# Nanobody replacements against a bacterial helix-turn-helix regulator

The nanobody covers a surface formed by two separate stretches of a bacterial helix-turn-helix transcriptional regulator. One is a largely polar helical segment, and the other is a helix and loop bearing tyrosines and glutamates. All structures and outcomes are computed rather than measured, and every statement about binding rests on a predicted interface score.

Target sequence: MTRKAVNNDLLVQLEEVLNNYFTTETTLNKGLPSVQDIAHKVNLSPSYLSDLLRNTTGQNAQQYIQNHLIERAKELLSTTNLSVSEIAYQLGFEYSQSFSKLFKKNTKQTPLEYRQSFN

Starting nanobody: QVQLQESGGGLVQAGGSLRLSCAASGNTSGISRSGWYRQAPGKEREFVAGIAGRSTFYADSVKGRFTISRDNAKNTVYLQMNSLKPEDTAVYYCAAGDSDEGRKYWGQGTQVTVSS

A model of the two together, with the target as the first chain:
């Protein structure tokens, strides 16, 4: 197995871990995932995971995880009637303002503006 | 294993107040995120309030009327419900998340009935 093929297998495994983390209420119950949490689930050191992601995607590990969080937030905003505060709580934030700031930084819209764009 | 027990439910007139308690027992060291949900007859369970660290979260329908708080020494989460309305009538459930396993625990529920 080549290094490129090994890296692709690791990326697939990482995607599965992240999707499971955000779709099974794990963030609701234990909070936002750290780079350390995710690295351990794929049996990598945090530094190795960050290097892998930087080399294969151009993103550091925190950015990569954050992108999955934002995509989950978009799904909740567009497919449910949950309040912004409940979404922040469900996604594992300790501060509702932190969710709104992060969402706006990444999407250029507040969570409420994003939701309203679908109606 | 964590066990959650709600108390403080009952019958109250509109405009009145109730305080619900959710006492946690067992291996509670990993519990950091707790919340209250409610289910009225014929409706889906809905979020009421949550607490994580020092931050609180509320459904829009209860914001300003309900207050969630936590006493870590007693392993107890409270829901102070003021200015109660008939539409607040529901079974109220306490929930808690285990930071170590990601496991969710539920109480058995306590009935709150608000008469007009």
């Amino acid at each position: 197995m080549t290094r490129k093929a090994v890296n692709n297998d690791l990326l697939v495994q990482l995607e599965e871990v992240l999707n499971n983390y955000f779709t099974t209420e794990t963030t609701l119950n234990k909070g936002l995932p750290s780079v350390q949490d995710i690295a351990h689930k794929v049996n990598l050191s945090p530094s190795y995971l960050s290097d892998l992601l930087r080399n294969t995607t151009g993103q550091n590990a925190q950015q990569y995880i954050q992108n999955h969080l934002i995509e989950r937030a978009k799904e909740l905003l567009s497919t449910t009637n949950l309040s912004v505060s409940e979404i922040a709580y469900q996604l594992g934030f300790e501060y509702s303002q932190s969710f709104s700031k992060l969402f706006k930084k990444n999407t250029k819209q507040t969570p409420l503006e994003y939701r309203q764009s679908f109606n | 294993q964590v066990q959650l027990q709600e108390s403080g439910g009952g019958l109250v007139q509109a405009g009145g107040s109730l305080r619900l308690s959710c006492a946690a027992s067992g291996n509670t060291s990993g519990i950091s995120r707790s919340g209250w949900y409610r289910q009225a007859p014929g409706k889906e369970r809905e979020f009421v309030a949550g607490i994580a660290g020092r931050s609180t979260f509320y459904a829009d329908s209860v914001k300003g009327r309900f207050t969630i708080s936590r006493d870590n020494a007693k392993n107890t989460v409270y829901l102070q419900m003021n200015s109660l309305k008939p539409e607040d009538t529901a079974v109220y459930y306490c929930a808690a998340g285990d930071s170590d396993e990601g496991r969710k625990y539920w109480g058995q529920g306590t009935q709150v009935t608000v008469s007009s």

Numbering runs sequentially along each chain, without an antibody scheme. Replacements are always in the binder, and target residues are marked as such.

At the start, R33 in CDR1 hydrogen-bonds to the backbone of target L28, Y89, G92 and F93. Framework F47 lies against target E86 and Y89, and F57 in CDR2 against target A88, Y89, E94 and S96. In CDR3, K104 forms a salt bridge with target E25. Each round is compared with the baseline, the best design up to that point.

## Round 1: G53R

G53R ranks better and becomes the baseline. The CDR2 glycine has no stable contact, whereas the arginine makes a backbone hydrogen bond to target E94. Binder R33 gains a salt bridge to that glutamate, A52 packs against it, and R54 meets target Y95. The benefit may come from a better-seated loop, since R53 itself forms no salt bridge.

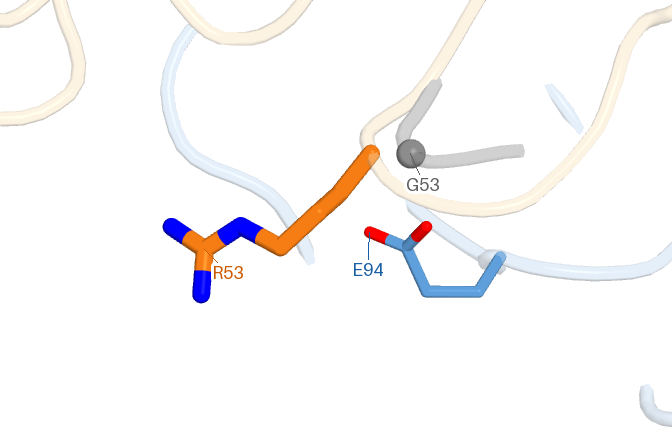
G53R beside target E94, with the old side chain in gray, the new one in orange and target residues in blue. In every panel, a dashed line is a polar contact in that particular model; the description keeps to bonds found in a majority of the models.

## Round 2: S34D + R53G + K104W

With S34D + R53G + K104W, the modelled interface deteriorates sharply, and the variant is dropped. No reliable pose emerges. The replacements undo the previous gain, remove the salt bridge to target E25, and put a charge where CDR1 bonds through its backbone to target Y89. Their effects cannot be separated here.

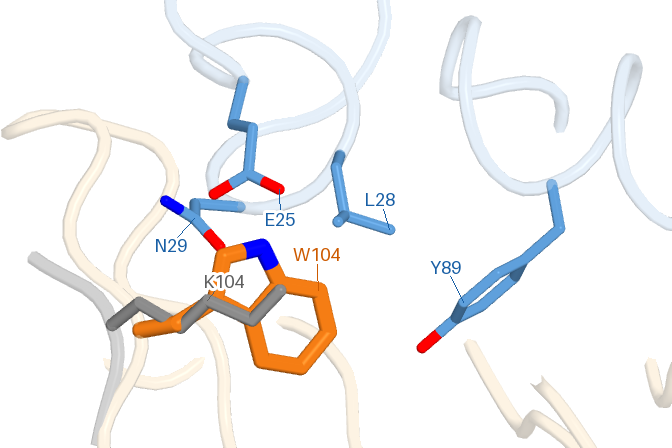
K104W near target E25, L28, N29 and Y89, with the variant laid onto the earlier design's pose.

## Round 3: F57W + G102D

F57W + G102D is far inferior by the score and is discarded. The model cannot place this binder with confidence. Tryptophan may be too large for the site of F57 against target A88, Y89, Y95 and S96. Alternatively, aspartate at 102, where glycine makes a backbone bond to target N29, may be repelled by target E25.

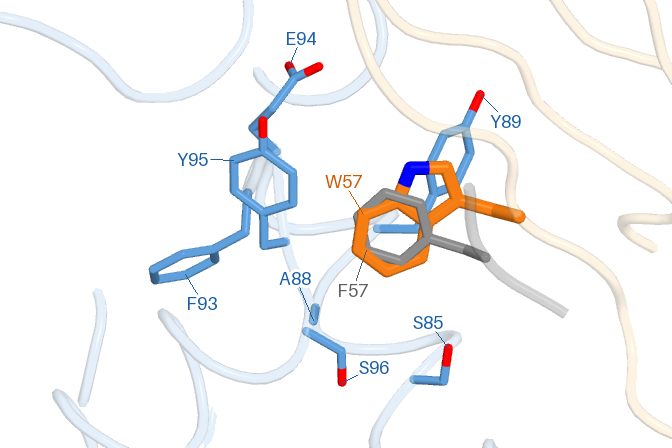
F57W among target A88, Y89, E94, Y95 and S96.

## Round 4: S34M + G102N

S34M + G102N is expected to enhance affinity, and both are carried forward. M34 keeps the backbone bond to target Y89. N102 hydrogen-bonds to target T26 and N29 and packs against T26 and K30, so a neutral amide appears to suit this polar helix. Binder S32 and S99 gain bonds to target N29 and K30, respectively, while A52 and K104 lose some packing. The contacts point to N102, although it is not tested alone.

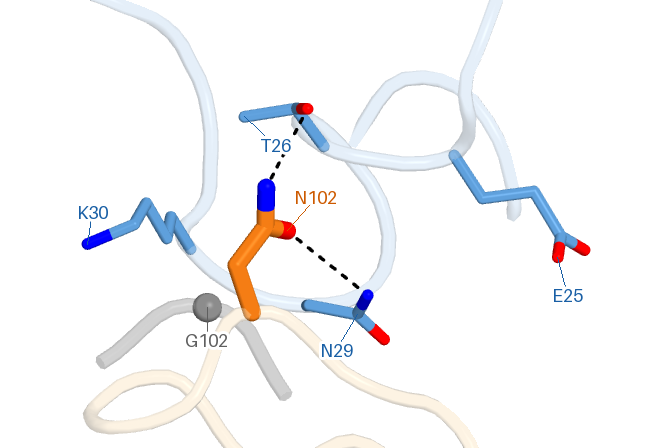
G102N beside target T26, N29 and K30.

## Round 5: R33D + G50D + N102Q

R33D + G50D + N102Q ranks far worse, leaving the baseline in place. The pose becomes uncertain. A short carboxylate cannot donate the bonds that R33 makes to the backbone of target Y89, G92 and F93. D50 also adds charge near target Y89, and Q102 lengthens the amide that reaches target T26 and N29. Any of these could contribute.

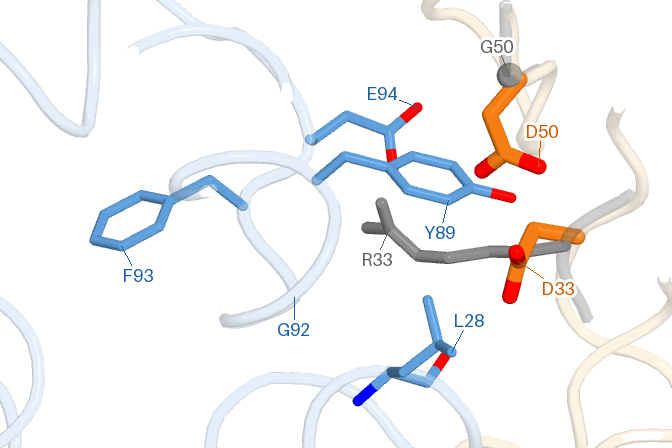
R33D and G50D near target Y89, G92, F93 and E94, with the variant laid onto the earlier design's pose.

## Round 6: S32L + S55V

S32L + S55V is expected to reduce affinity greatly and is not kept. Each serine hydrogen-bonds to the target backbone, S32 at N29 and S55 at E94, and neither replacement has a hydroxyl to do so. L32 finds no lasting contact. V55 packs against target E94, Y95 and S96, but binder F57 loses E94 and Y95, suggesting that valine crowds its neighbor.

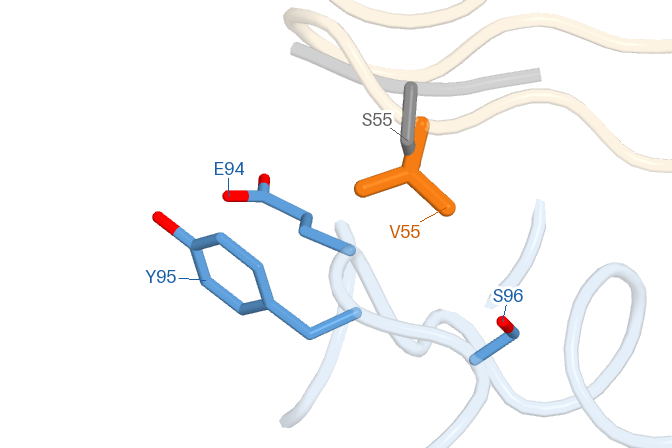
S55V beside target E94, Y95 and S96.

## Round 7: G35M + R53K

G35M + R53K ranks about level with the baseline, which stays. Glycine only grazes target Y89, while M35 packs against target L28 and Y89. K53 preserves the backbone bond to target E94. Binder I51 and S55 gain bonds, but R33 loses packing on target L28 and Y58 its bond to target S85, so gains and losses may cancel.

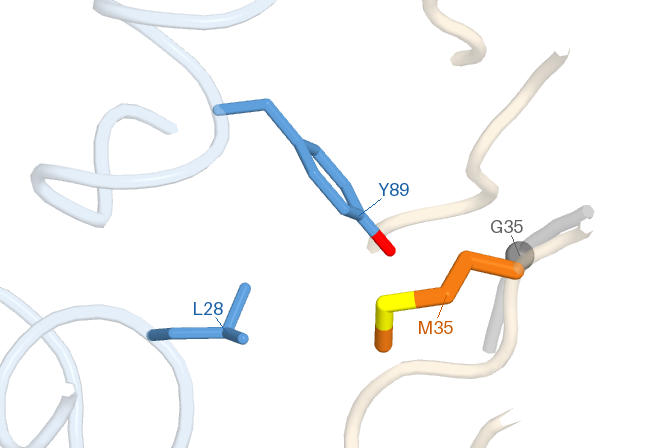
G35M next to target L28 and Y89.

## Round 8: G97R + S99W

G97R + S99W is far inferior by the score and is set aside. No dependable pose is found. In the baseline, G97 lies at the edge of target N29, and S99 bonds to and packs against target K30. Large side chains plausibly overfill this part of CDR3.

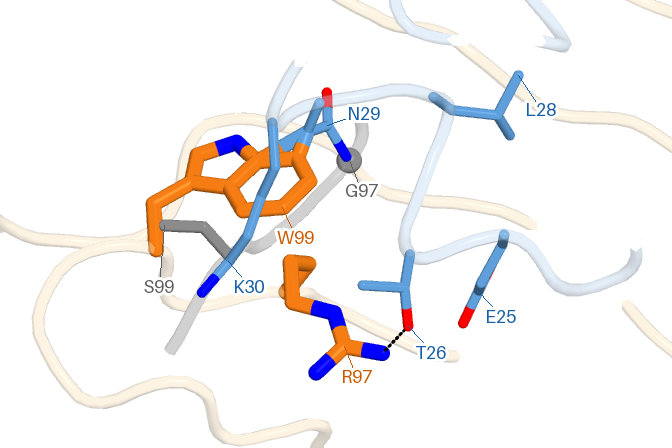
S99W and G97R near target L28, N29 and K30.

## Round 9: R33L + S55Y

Under R33L + S55Y, the modelled interface deteriorates severely, so neither is retained. The binder has no well-defined placement. Leucine could mimic arginine's packing but not its bonds to the target backbone. Tyrosine adds bulk where S55 bonds to target E94.

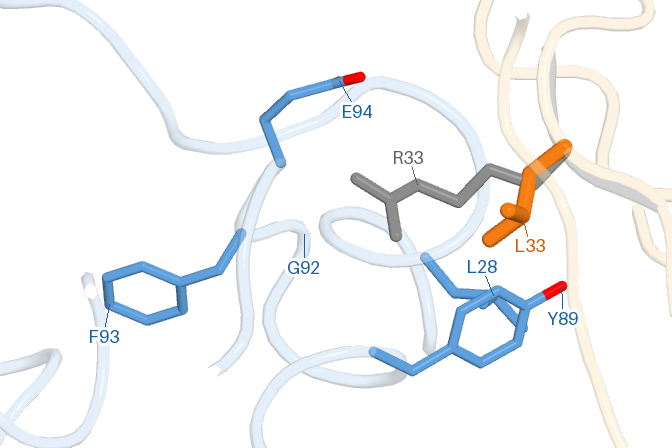
R33L near target L28, Y89, G92 and F93, with the variant laid onto the earlier design's pose.

## Round 10: R33S

R33S alone ranks far worse and is rejected. The pose is again unreliable, and this time the loss belongs to position 33. Arginine packs against target L28, Y89 and G92 while bonding to the backbone of Y89, G92 and F93. Aspartate, leucine and serine all lack that combination of reach and hydrogen-bond donors, which probably explains their shared result.

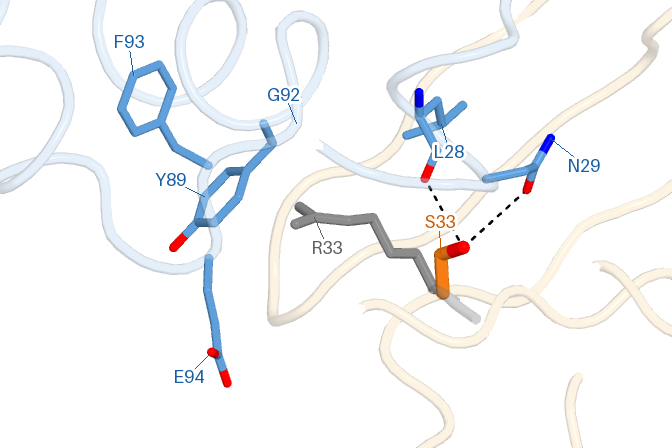
R33S near target L28, Y89, G92 and F93.

## Round 11: D100V

D100V leaves the score essentially unchanged and is not adopted. Neither residue at this CDR3 position holds a contact with the target. Binder S99 loses its backbone bond to target K30 at no evident cost.

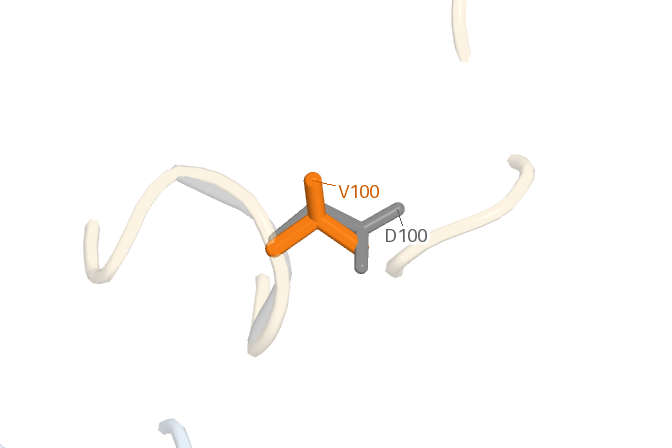
D100V, with no target residue close enough to be drawn.

## Round 12: G97P + S99T

G97P + S99T is expected to reduce affinity markedly, and the baseline stands. P97 packs against target L28 and N29, and T99 against N29. However, position 99 loses its hold on target K30, and binder N102 no longer packs there. Rigid proline or branched threonine may reshape CDR3 unfavorably.

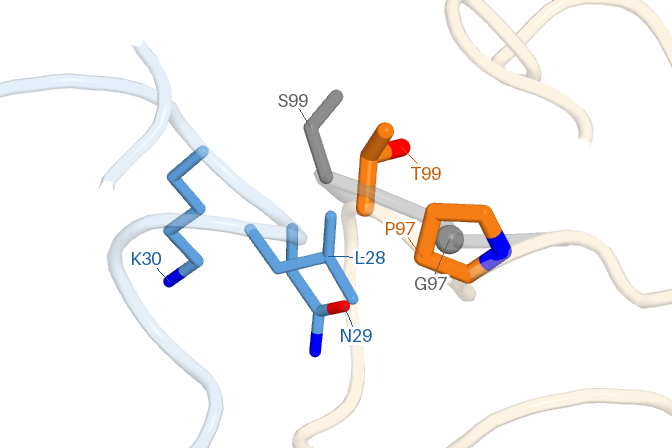
S99T and G97P beside target L28, N29 and K30.

## Round 13: S32V + R54Q + R103K

S32V + R54Q + R103K is inferior by the score and is not kept. V32 loses the bond to the backbone of target N29, as leucine does. Q54 exchanges a backbone bond to target E94 for bonding and packing with Y95. Position 103 remains marginal to target N29. Binder R33 trades its bond to target G92 for one to L28, so a disturbed CDR1 may contribute.

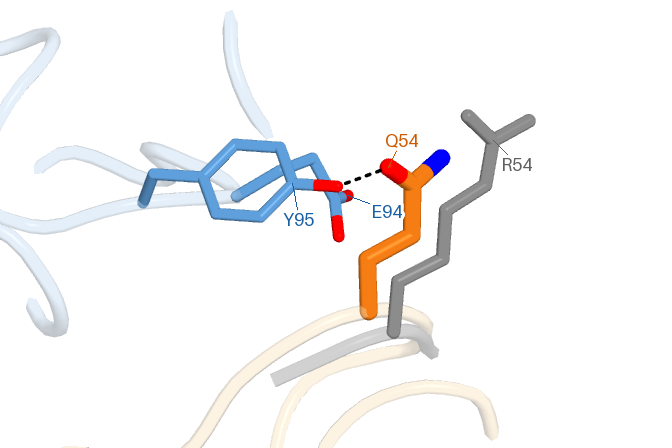
R54Q beside target E94 and Y95.

## Round 14: T28I + S55G + K104W

With T28I + S55G + K104W, the modelled interface improves, and the variant becomes the baseline. W104 gives up the salt bridge to target E25 and packs against target L28 and Y89, a hydrophobic patch suited to an indole ring. G55 bonds to target E94 through its own backbone, and binder A52 regains packing there. Binder position 28 makes no stable contact before or after.

No replacement is isolated, but tryptophan is tolerated in this setting, which shifts suspicion in round 2 toward S34D or R53G.

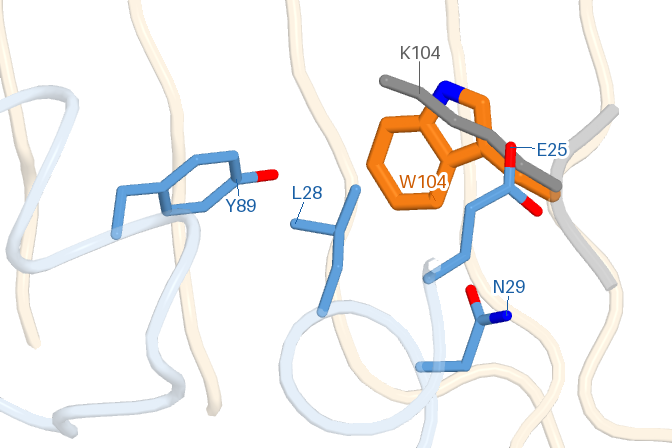
K104W near target E25, L28, N29 and Y89.

## Round 15: G30S + D98S

G30S + D98S ranks about the same, so the baseline holds. Binder position 30 stays off the target, and 98 only brushes target N29 with either side chain. Binder N102 recovers packing on target T26 without clear benefit.

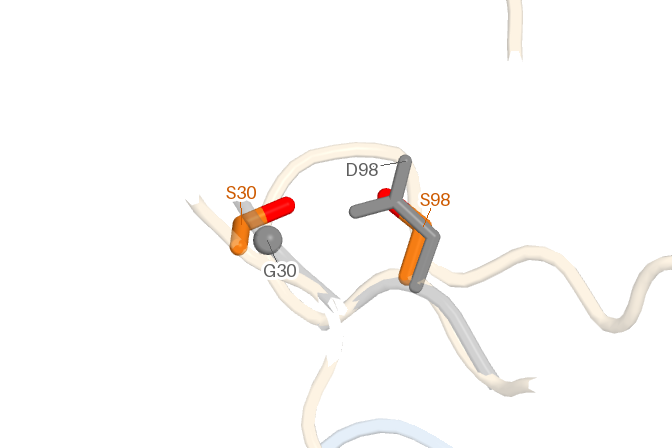
D98S and G30S, with no target residue close enough to be drawn.

## Round 16: G30S + D98S + D100V

G30S + D98S + D100V is expected to leave affinity much as it is and is not carried forward. All these positions remain peripheral, so removing the CDR3 negative charges appears to matter little. Binder R33 regains a bond to the backbone of target Y89.

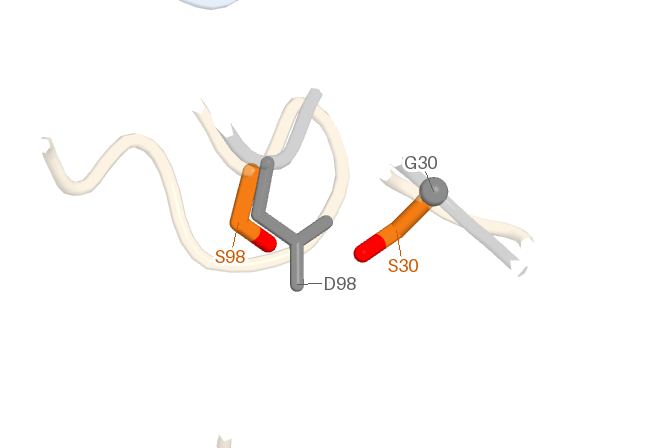
D98S and G30S, shown without target residues because none lies close enough.

## Round 17: D98S

D98S alone is on a par with the baseline by the score and is not adopted. Serine, like aspartate, scarcely reaches target N29, consistent with a side chain that contributes little.

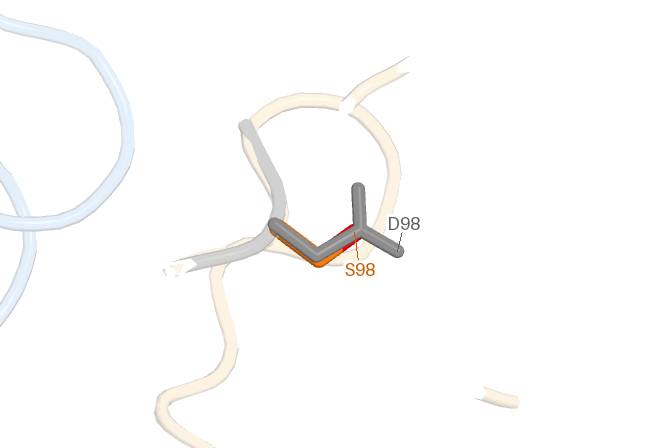
D98S, with no target residue near enough to be drawn.

## Round 18: S32L + G55P

S32L + G55P ranks far worse and is discarded. The model gives no trustworthy pose. Leucine removes the hydroxyl that bonds to target N29. Proline lacks a backbone NH and restricts the turn, which could break the bond from G55 to target E94.

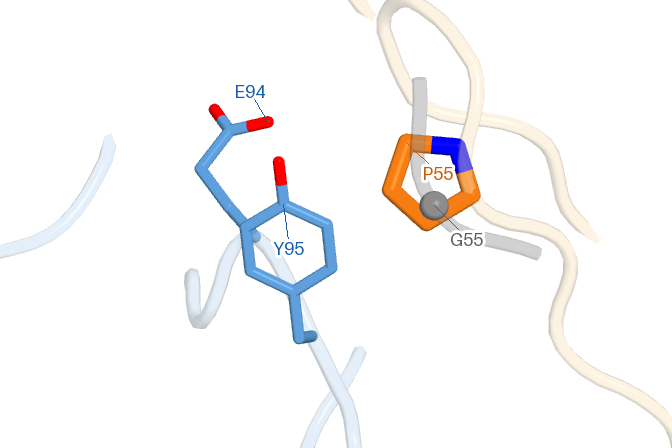
G55P beside target E94 and Y95.

## Round 19: G35P + Y58F

G35P + Y58F makes the modelled interface deteriorate substantially, and neither is kept. P35 packs against target Y89, and F58 preserves the backbone bond to target S85. Binder R33 and I51 gain contacts, but G55 loses its bond to target E94 and N102 loosens from target N29 and K30. Proline may distort the strand that supports the loops, though the contacts do not explain so large a loss.

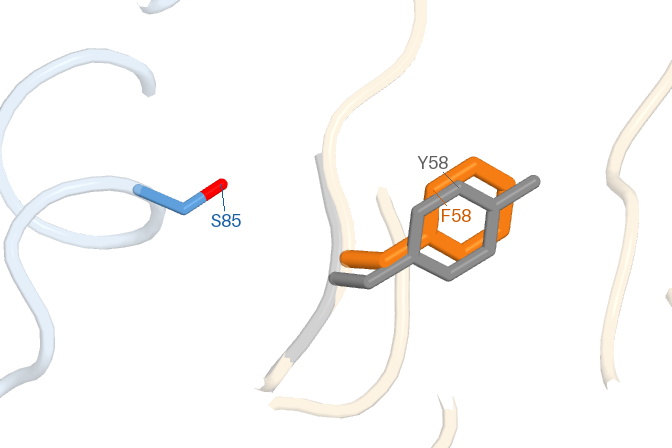
Y58F beside target S85.

## The resulting design

The best design is that of round 14, which carries T28I + S34M + G53R + S55G + G102N + K104W. It ranks far better than the start, and its interface is predicted with confidence.

Final nanobody: QVQLQESGGGLVQAGGSLRLSCAASGNISGISRMGWYRQAPGKEREFVAGIARRGTFYADSVKGRFTISRDNAKNTVYLQMNSLKPEDTAVYYCAAGDSDENRWYWGQGTQVTVSS

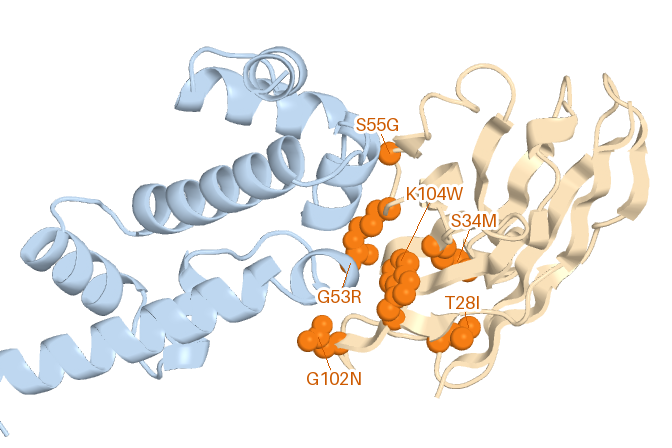
The final complex, with the target in pale blue, the binder in pale orange and side chains that differ from the start as orange spheres.

## What this target wants from a binder

The predictions most clearly favor arginine at binder position 33, bonding to the backbone of target G92 and F93. Aromatic F47, F57 and W104 pack around target Y89. Target E94 is held by backbone bonds from binder 53 to 55, where the favored designs have a basic residue at 53 and glycine or serine at 55. At target T26, N29 and K30, the predictions favor compact, neutral polar side chains: S32, S99 and N102.

They disfavor losing R33 and, on the weaker evidence of combined replacements, hydrophobic residues at 32, larger residues at 55, 97 or 99, proline at 35, 55 or 97, and new aspartates within the interface. The replacements tried at binder positions 30, 98 and 100 make little predicted difference.